User: The target is the DUF2147 domain-containing protein from Pseudovibrio.

Target sequence: MAAATAVCLLSPSLSASQIEGSWLTGDGAIVQIRPCSDGLCGKLVDFPPPAGEVKEKITDRYNEDKSKRNRKVLGINVLWNMAPVDDTTWAGMVYDPKRGLSAKATLELQKNGKLTLTGCKKVVVDICMSEDWVRSASR

Starting binder: MNTKVEIENVKNAKKEYLEMAKVISDSREKFLKNGKDESDAAYFEKRLEFYKLSLELLGKRELKELKQ

Here is the predicted structure of the unmutated complex.
Amino acid sequence: MAAATAVCLLSPSLSASQIEGSWLTGDGAIVQIRPCSDGLCGKLVDFPPPAGEVKEKITDRYNEDKSKRNRKVLGINVLWNMAPVDDTTWAGMVYDPKRGLSAKATLELQKNGKLTLTGCKKVVVDICMSEDWVRSASR
Amino acid sequence: MNTKVEIENVKNAKKEYLEMAKVISDSREKFLKNGKDESDAAYFEKRLEFYKLSLELLGKRELKELKQ
């Protein structure tokens, strides 16, 4: 039956799409993970702005690349090239617009449903920080 | 166990991060004094913040190794 082919769309995350969807970060932002040209990407779709600032007007003002500093922070990819390394781990890159820094990233899906992001930046040696993300129902 | 080597590696890294922080701090001060592009000063401030955080984290790593 032709409707049976829609079952693949309803097969909930039995494949590499386990971490697709919206995630609440430790800073209160929402990152939406979805497929992109080179694996998984994460788009910054919401965040709490600094006091007195308007979320939609905040620019990528700390970016190392001066040509990117006038772009709005809402809607940028903060994760890219995330590729599976095992059944529960993805590795790629992360960007933190609050620091203006990119780092190597891993995402590990925990059994309790949390997603652990670890970012490591090597200038002299690796400096690593981790945080847990929780799935967001609103997107 | 190579705890002595790890302590030496951390000490060397702390020295390098401290030197980089000094260079960035001097650059930021020069930009501020000369009235240069404010976005560059803000960028240097965030780089300095990261180097200071790196020094803090390396200090904790060294203390952990010394307590073994």

Model: Every structure and outcome discussed here is a computational prediction, not a measurement.

User: What does Glu6Lys/Lys30Asp do to the binder?

Model: Neither Glu6, in the binder's strand, nor Lys30, in its first helix, has a steady contact with the target. The predicted effect is positive, and this variant becomes the best design so far. The new residues make no lasting contact either, so the contacts do not explain the gain.

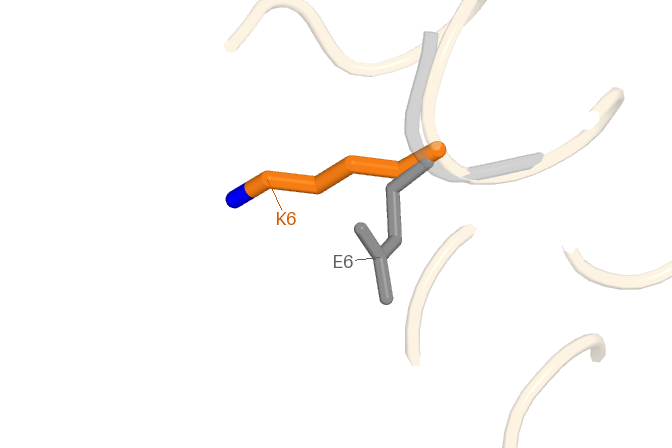
Glu6Lys, with no target residue near enough to draw; close-ups show the old side chain in gray, the new one in orange and any target residues in blue. Each close-up shows one of several predicted models, with close polar atoms joined by dashes; the text goes by what most predictions agree on, which may be fewer bonds.

User: Starting from that design, what about Lys6Glu/Arg61Gln?

Model: Lys6 has no steady partner, while Arg61, in the binder's second helix, hydrogen-bonds to the backbone of target Asp126. The variant ranks far worse. Gln61 does not keep that bond, and binder Asp37 loses a salt bridge to target Lys66. The shorter, neutral glutamine may be a poor stand-in for arginine, though the reversal at position 6 could contribute.

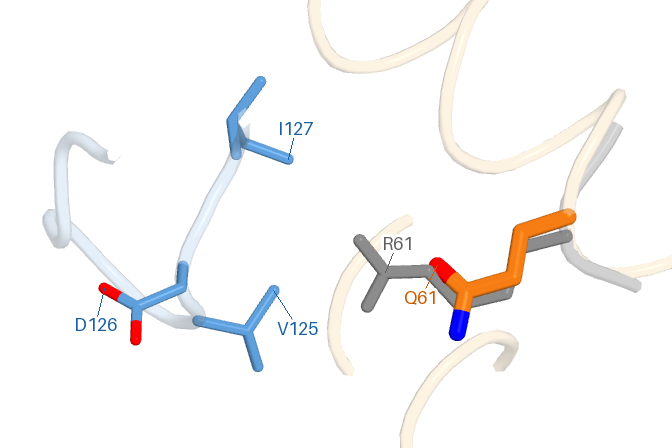
Arg61Gln beside target Val125, Asp126 and Ile127.

User: How does Asp30Ser/Lys36Gly fare?

Model: Asp30 and the loop residue Lys36 both lack stable target contacts. The pair is computed to be unfavorable. The new residues gain no partners, and three contacts disappear elsewhere: binder Asp37 with target Lys66, binder Ser39 with target Arg69, and binder Phe50 with target Ile127. Glycine may loosen the loop that positions the second helix.

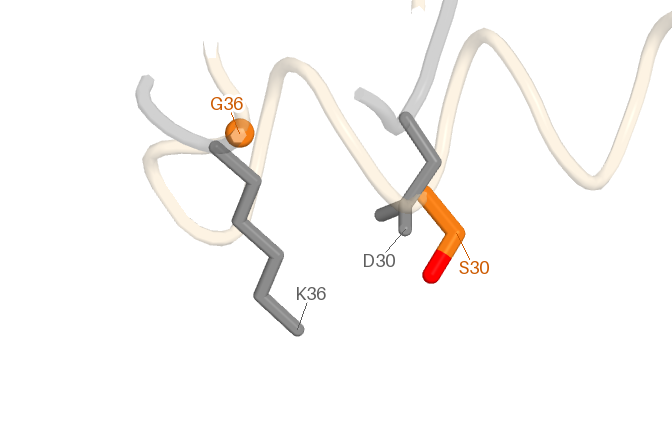
Lys36Gly and Asp30Ser, with no target residue close enough to show.

User: And Lys6Glu/Ser54Ile?

Model: Ser54, in the second helix, lies against target Ile127, and Lys6 has no regular contact. This ranks worse than the best design so far. Ile54 still meets Ile127, but packing around target Val123 and Val124 rearranges, and binder Ser39 loses its hydrogen bond to target Arg69. Both variants restoring Glu6 lose ground, which casts suspicion on that substitution without isolating it.

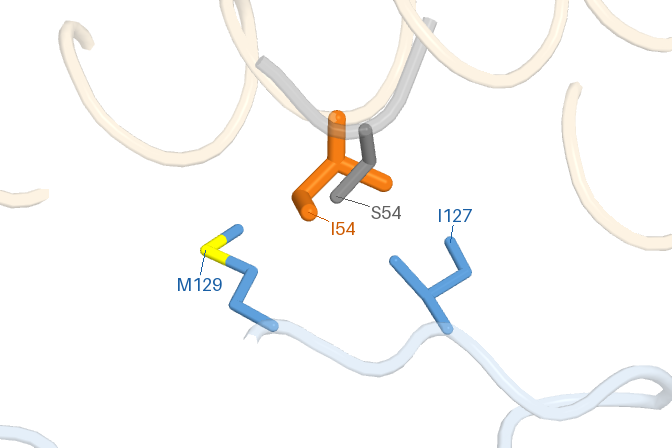
Ser54Ile with target Ile127 and Met129.

User: What happens with Phe50Leu/Arg61Met?

Model: In the second helix, Phe50 rests on target Leu101, Lys121 and Ile127, and Arg61 bonds to the backbone of target Asp126. The predicted effect is strongly negative. No reliable binding arrangement emerges. Leucine offers less surface than the aromatic ring and methionine cannot donate arginine's hydrogen bond, so either loss could matter.

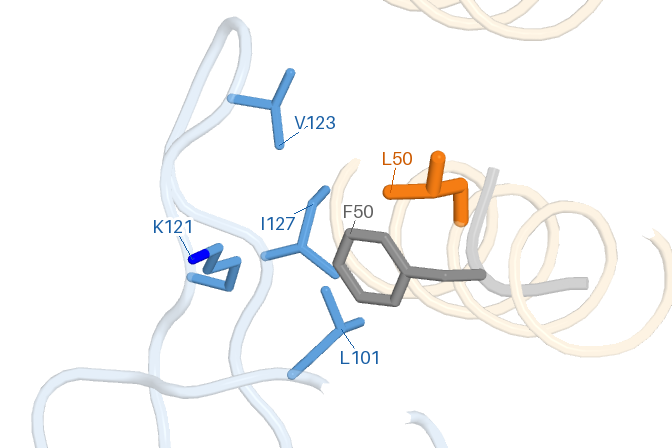
Phe50Leu overlaid on the earlier design's pose, with target Leu101, Lys121, Val123 and Ile127.

User: What about Glu16Thr/Leu53Ser?

Model: Glu16, in the first helix, touches target Val124, and Leu53, in the second, touches target Met129. The variant ranks far worse and cannot be placed on the target with confidence. A small polar serine plausibly gives up hydrophobic packing, while the beta-branched threonine may weaken its helix.

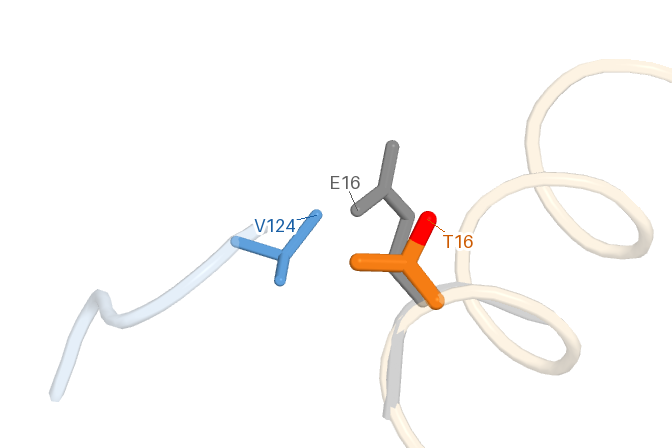
Glu16Thr laid onto the earlier design's pose, next to target Val124.

User: How does Ser39Leu/Lys46Ile compare?

Model: Both sit in the second helix, where Ser39 hydrogen-bonds to target Arg69 and Lys46 lies against target Tyr62. The change is computed to be highly unfavorable, leaving the binder's position uncertain. Leucine has no hydroxyl for that bond, and isoleucine may not follow the tyrosine ring as a long, flexible lysine can.

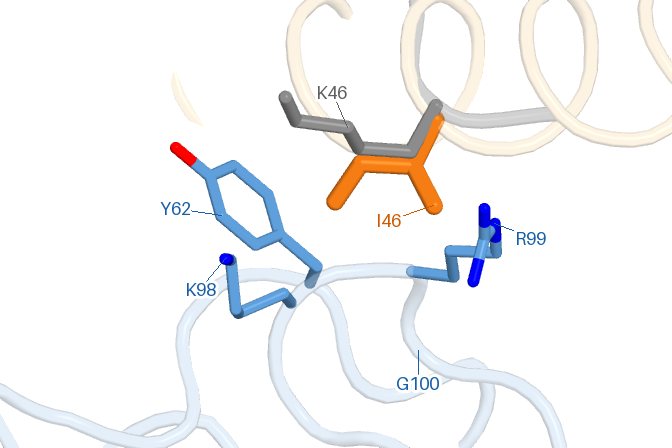
Lys46Ile superimposed on the earlier design's pose, near target Tyr62, Lys98 and Arg99.

User: What comes of Glu16Asp/Met20Tyr?

Model: These first-helix residues share target Val124, and Met20 also reaches target Val123. The predicted effect is strongly negative, with no dependable model of the complex. A rigid aromatic ring may fit the valines less well than pliable methionine, but this variant cannot separate that from the shortening at position 16.

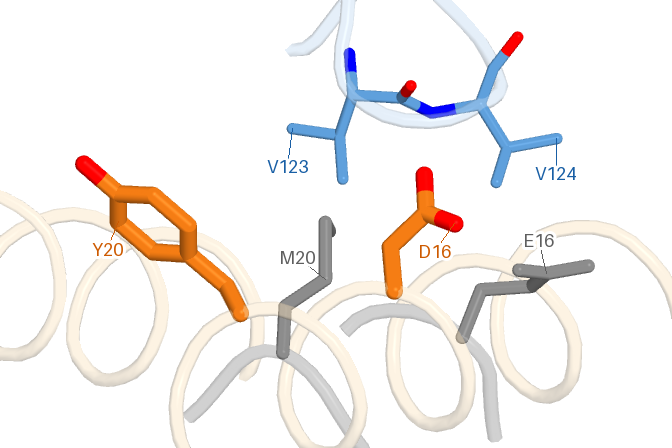
Met20Tyr and Glu16Asp with target Val123 and Val124.

User: And Asp40Trp/Leu53Met?

Model: Asp40, in the second helix, forms salt bridges with target Lys66 and Arg69, while Leu53 contacts target Met129. This variant ranks far worse, and its placement is unresolved. Putting a bulky neutral ring where a carboxylate meets two positive charges is a likely cost, although Met53 may share the blame.

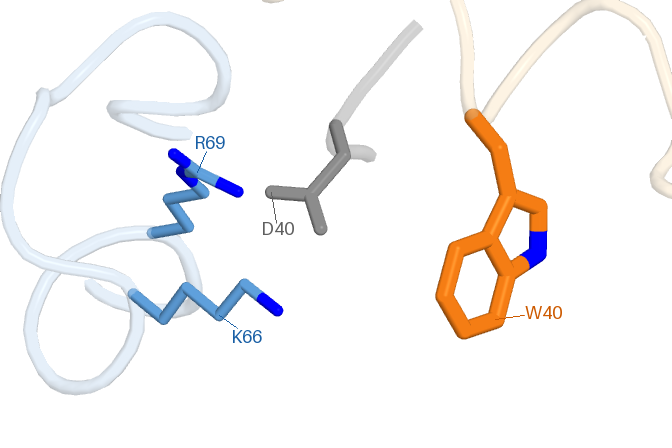
Asp40Trp overlaid on the earlier design's pose, with target Lys66 and Arg69.

User: What does Lys46Met/Leu53Gln do?

Model: Lys46 leans on target Tyr62, and Leu53 on target Met129. Replacing them is computed to be very unfavorable. There is no trustworthy pose to inspect, but glutamine makes a hydrophobic contact point polar, and methionine removes a positive charge that may suit the tyrosine ring.

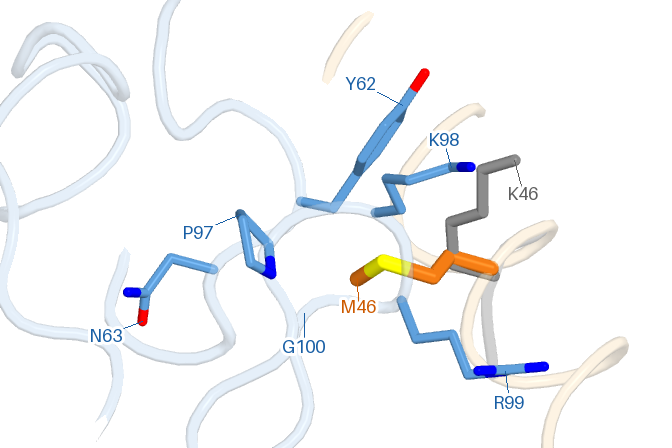
Lys46Met placed on the earlier design's pose, near target Tyr62, Asn63, Lys98 and Arg99.

User: How about Glu16Lys/Tyr17Phe?

Model: Glu16 touches target Val124. Its neighbor Tyr17 packs against target Val123, Val124 and Ile127 and hydrogen-bonds to the backbone of Val124 and Val125. The variant ranks far worse. Lys16 moves to Val123, and Phe17 keeps only Val123 and Ile127. Binder Ala13 gains a contact with Val124, but binder Met20, Phe50 and Tyr51 lose packing. The missing hydroxyl probably helps anchor this pose, though the charge reversal may also disturb it.

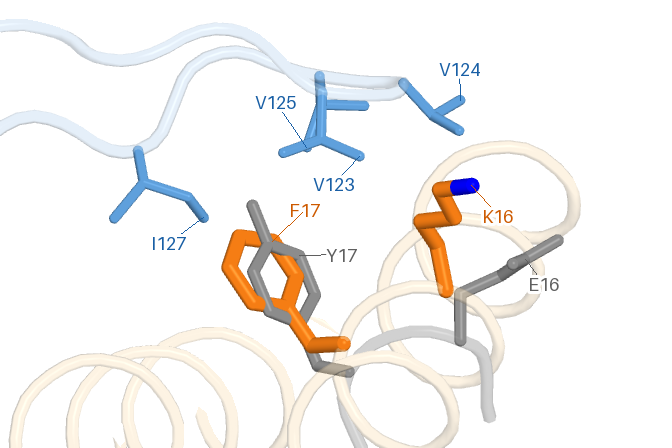
Tyr17Phe and Glu16Lys beside target Val123, Val124, Val125 and Ile127.

User: What if the pair is Tyr17Phe/Leu53His?

Model: Tyr17 holds the target's valine-rich stretch through packing and hydrogen bonds, and Leu53 meets target Met129. The predicted effect is strongly negative, and no convincing pose results. This again fits a role for the hydroxyl, but every replacement of Leu53 has also accompanied a large drop, so the cause stays ambiguous.

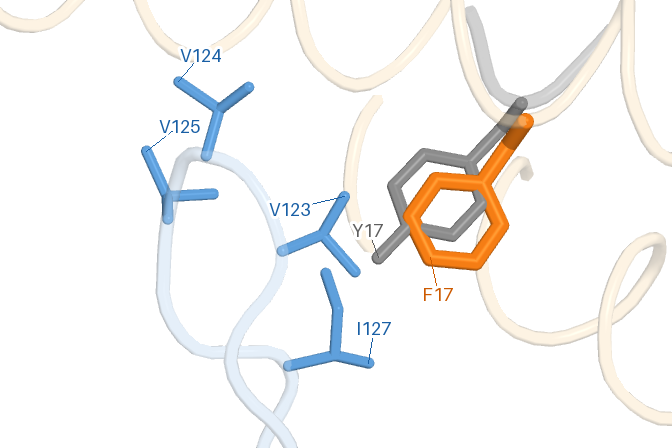
Tyr17Phe with target Val123, Val124, Val125 and Ile127.

User: What is predicted for Tyr43Phe/Leu58Asn?

Model: Along the second helix, Tyr43 contacts target Asn63, Glu64 and Arg69, and Leu58 contacts target Ile127. The pair is computed to be highly unfavorable, with no clear docking position. Each substitution may mismatch its surroundings: one removes a hydroxyl from a polar patch, and the other brings an amide to a nonpolar one.

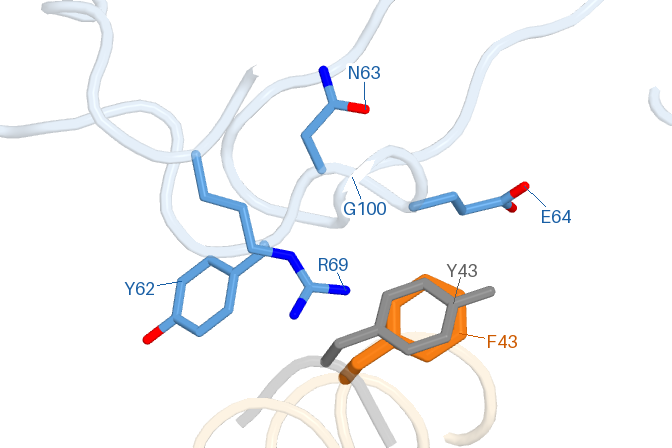
Tyr43Phe among target Tyr62, Asn63, Glu64 and Arg69.

User: And Tyr43Thr/Arg61Ile?

Model: Tyr43 occupies that same polar patch, and binder Arg61 bonds to the backbone of target Asp126. The result ranks far worse than the best design so far. The modelled complex is too uncertain to read, but threonine is probably too short to replace the ring, and isoleucine's side chain cannot hydrogen-bond.

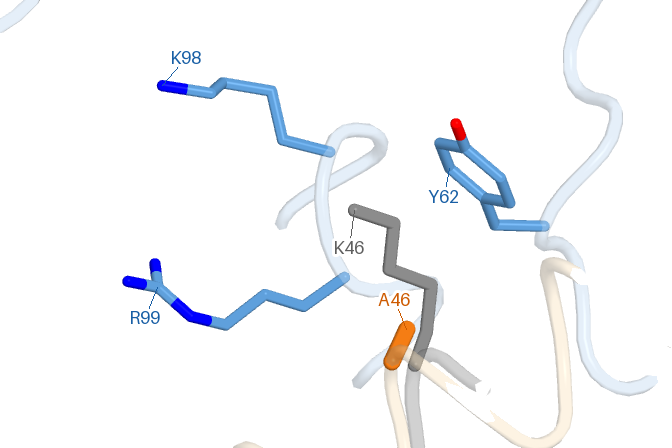
Lys46Ala near target Tyr62, Lys98 and Arg99.

User: Taking Lys46Ala/Arg61Glu, which comes just before that variant, what changes?

Model: In the binder, Lys46 lies against target Tyr62 and Arg61 reaches the backbone of target Asp126. The predicted effect is strongly negative, with no settled pose. Alanine would remove most of the packing surface, and glutamate could repel Asp126. Like Tyr43Thr/Arg61Ile, this pair is not kept.

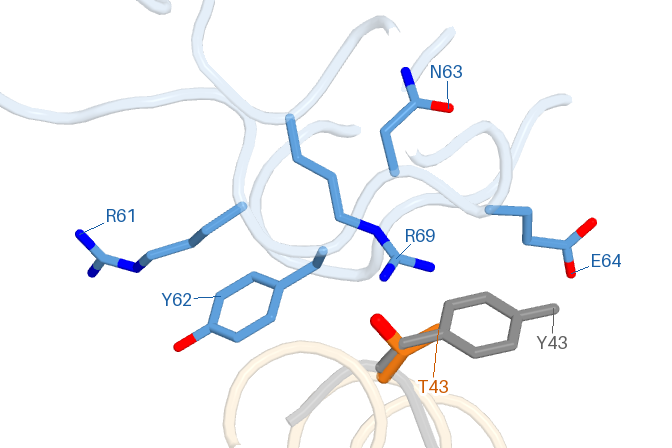
Tyr43Thr with target Tyr62, Asn63, Glu64 and Arg69.

User: What does Glu8Lys/Glu16Asp do?

Model: Glu8, in the strand, has no steady target contact, and Glu16 touches target Val124. The variant ranks better and becomes the best design so far. The pose shifts: Lys8 makes a backbone-to-backbone hydrogen bond with target Asp126 and packs against target Cys128, while Asp16 meets target Val124 and Val125. Binder Thr3 now hydrogen-bonds to target Glu131, binder Lys4 pairs its backbone with target Ser130, and binder Val5 touches target Met129.

This suggests that the binder's strand pairs along the target's strand, perhaps helped by removing a negative charge near Asp126. Neither substitution is isolated, but tolerance of Asp16 here points toward Met20Tyr as the earlier problem.

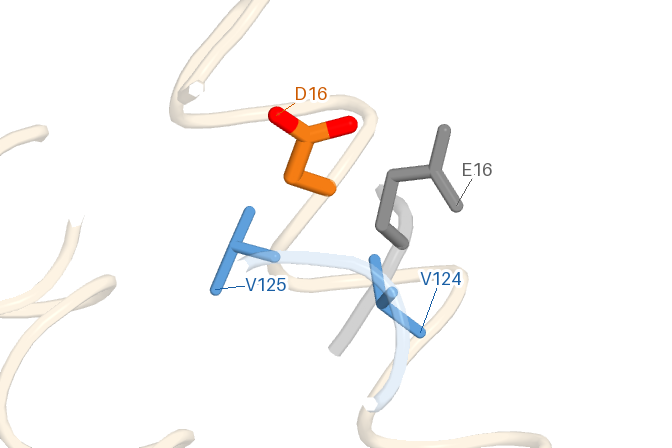
Glu16Asp with target Val124 and Val125, the old binder laid onto the new pose.

User: From that design, how does Asn2Lys/Ser54Ile fare?

Model: Asn2, in a loop, only grazes target Ser130 and Glu131, and Ser54 contacts target Ile127. The pair is computed to be favorable, and both substitutions carry forward. Lys2 remains marginal, whereas Ile54 spans target Val123 and Ile127, and binder Val5 and Leu53 also gain contact with Ile127. A fuller hydrophobic cluster is the likely reason. Ile54 appeared earlier in a variant that ranked worse, so its value may depend on the pose or the accompanying substitution.

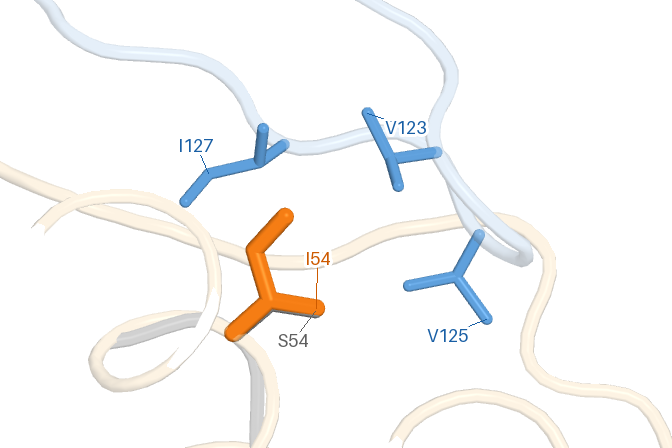
Ser54Ile beside target Val123, Val125 and Ile127.

User: What about Val5Phe/Met20Trp?

Model: Val5, in the strand, rests on target Ile127 and Met129, and Met20 on target Val123 and Val124. The predicted effect is strongly negative. Both rings keep those partners, and Phe5 adds target Arg99, but binder Ile7 loses Ile127 and binder Phe50 loses target Lys121 and Met129. The larger side chains may crowd their neighbors off the surface.

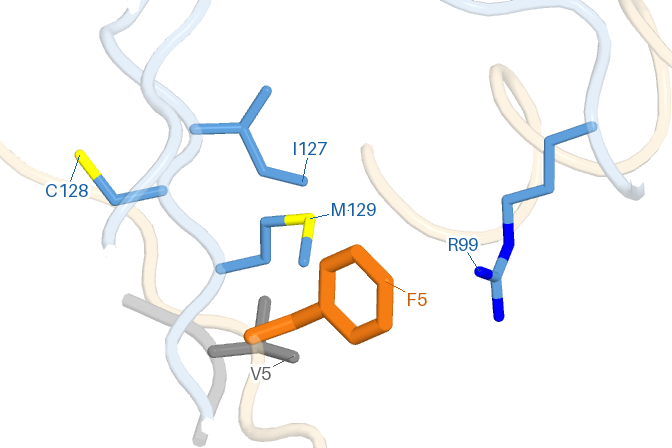
Val5Phe with target Arg99, Ile127, Cys128 and Met129.

User: Which design is best overall, and what does this target want from a binder?

Model: The best carries Asn2Lys/Glu6Lys/Glu8Lys/Glu16Asp/Lys30Asp/Ser54Ile. It ranks far better than the start, and its interface is predicted with confidence.

Final binder: MKTKVKIKNVKNAKKDYLEMAKVISDSREDFLKNGKDESDAAYFEKRLEFYKLILELLGKRELKELKQ

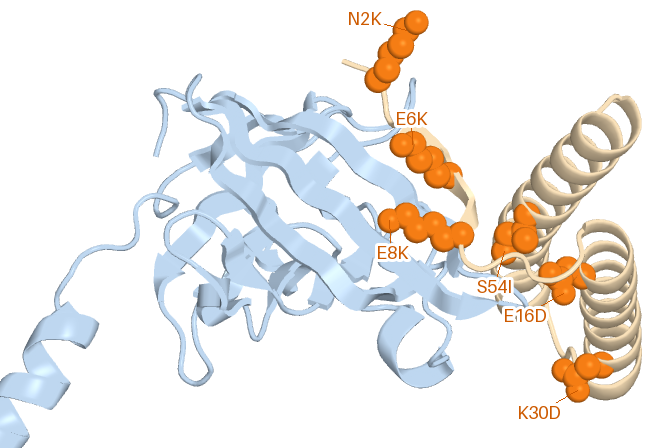
The final complex, with the target pale blue, the binder pale orange and side chains that differ from the start as orange spheres.

The predictions favor a binder strand whose backbone at positions 4, 6 and 8 pairs with target Ser130, Cys128 and Asp126. Beside it, they favor hydrophobic cover for target Val123, Val124, Val125, Ile127 and Met129, supplied by the binder's nonaromatic Val5, Ile7, Met20, Leu53, Ile54 and Leu58 and aromatic Phe50 and Tyr51.

At the polar patch, they favor complementary charges: binder Asp37 and Asp40 for target Lys66, Asp40 and the hydrogen-bonding Ser39 for target Arg69, and binder Arg47 for target Glu64. The binder's Tyr43 ring and long Lys46 side chain add packing around target Tyr62 to Glu64. Binder Tyr17 and Arg61 appear useful in the original pose but are not among the final contacts.

Because substitutions come in pairs, individual causes remain inferences. Still, the predictions argue against bulky rings at binder positions 5, 20 and 40, polar residues at 53 and 58, and trimming the side chains at 43, 46 and 50.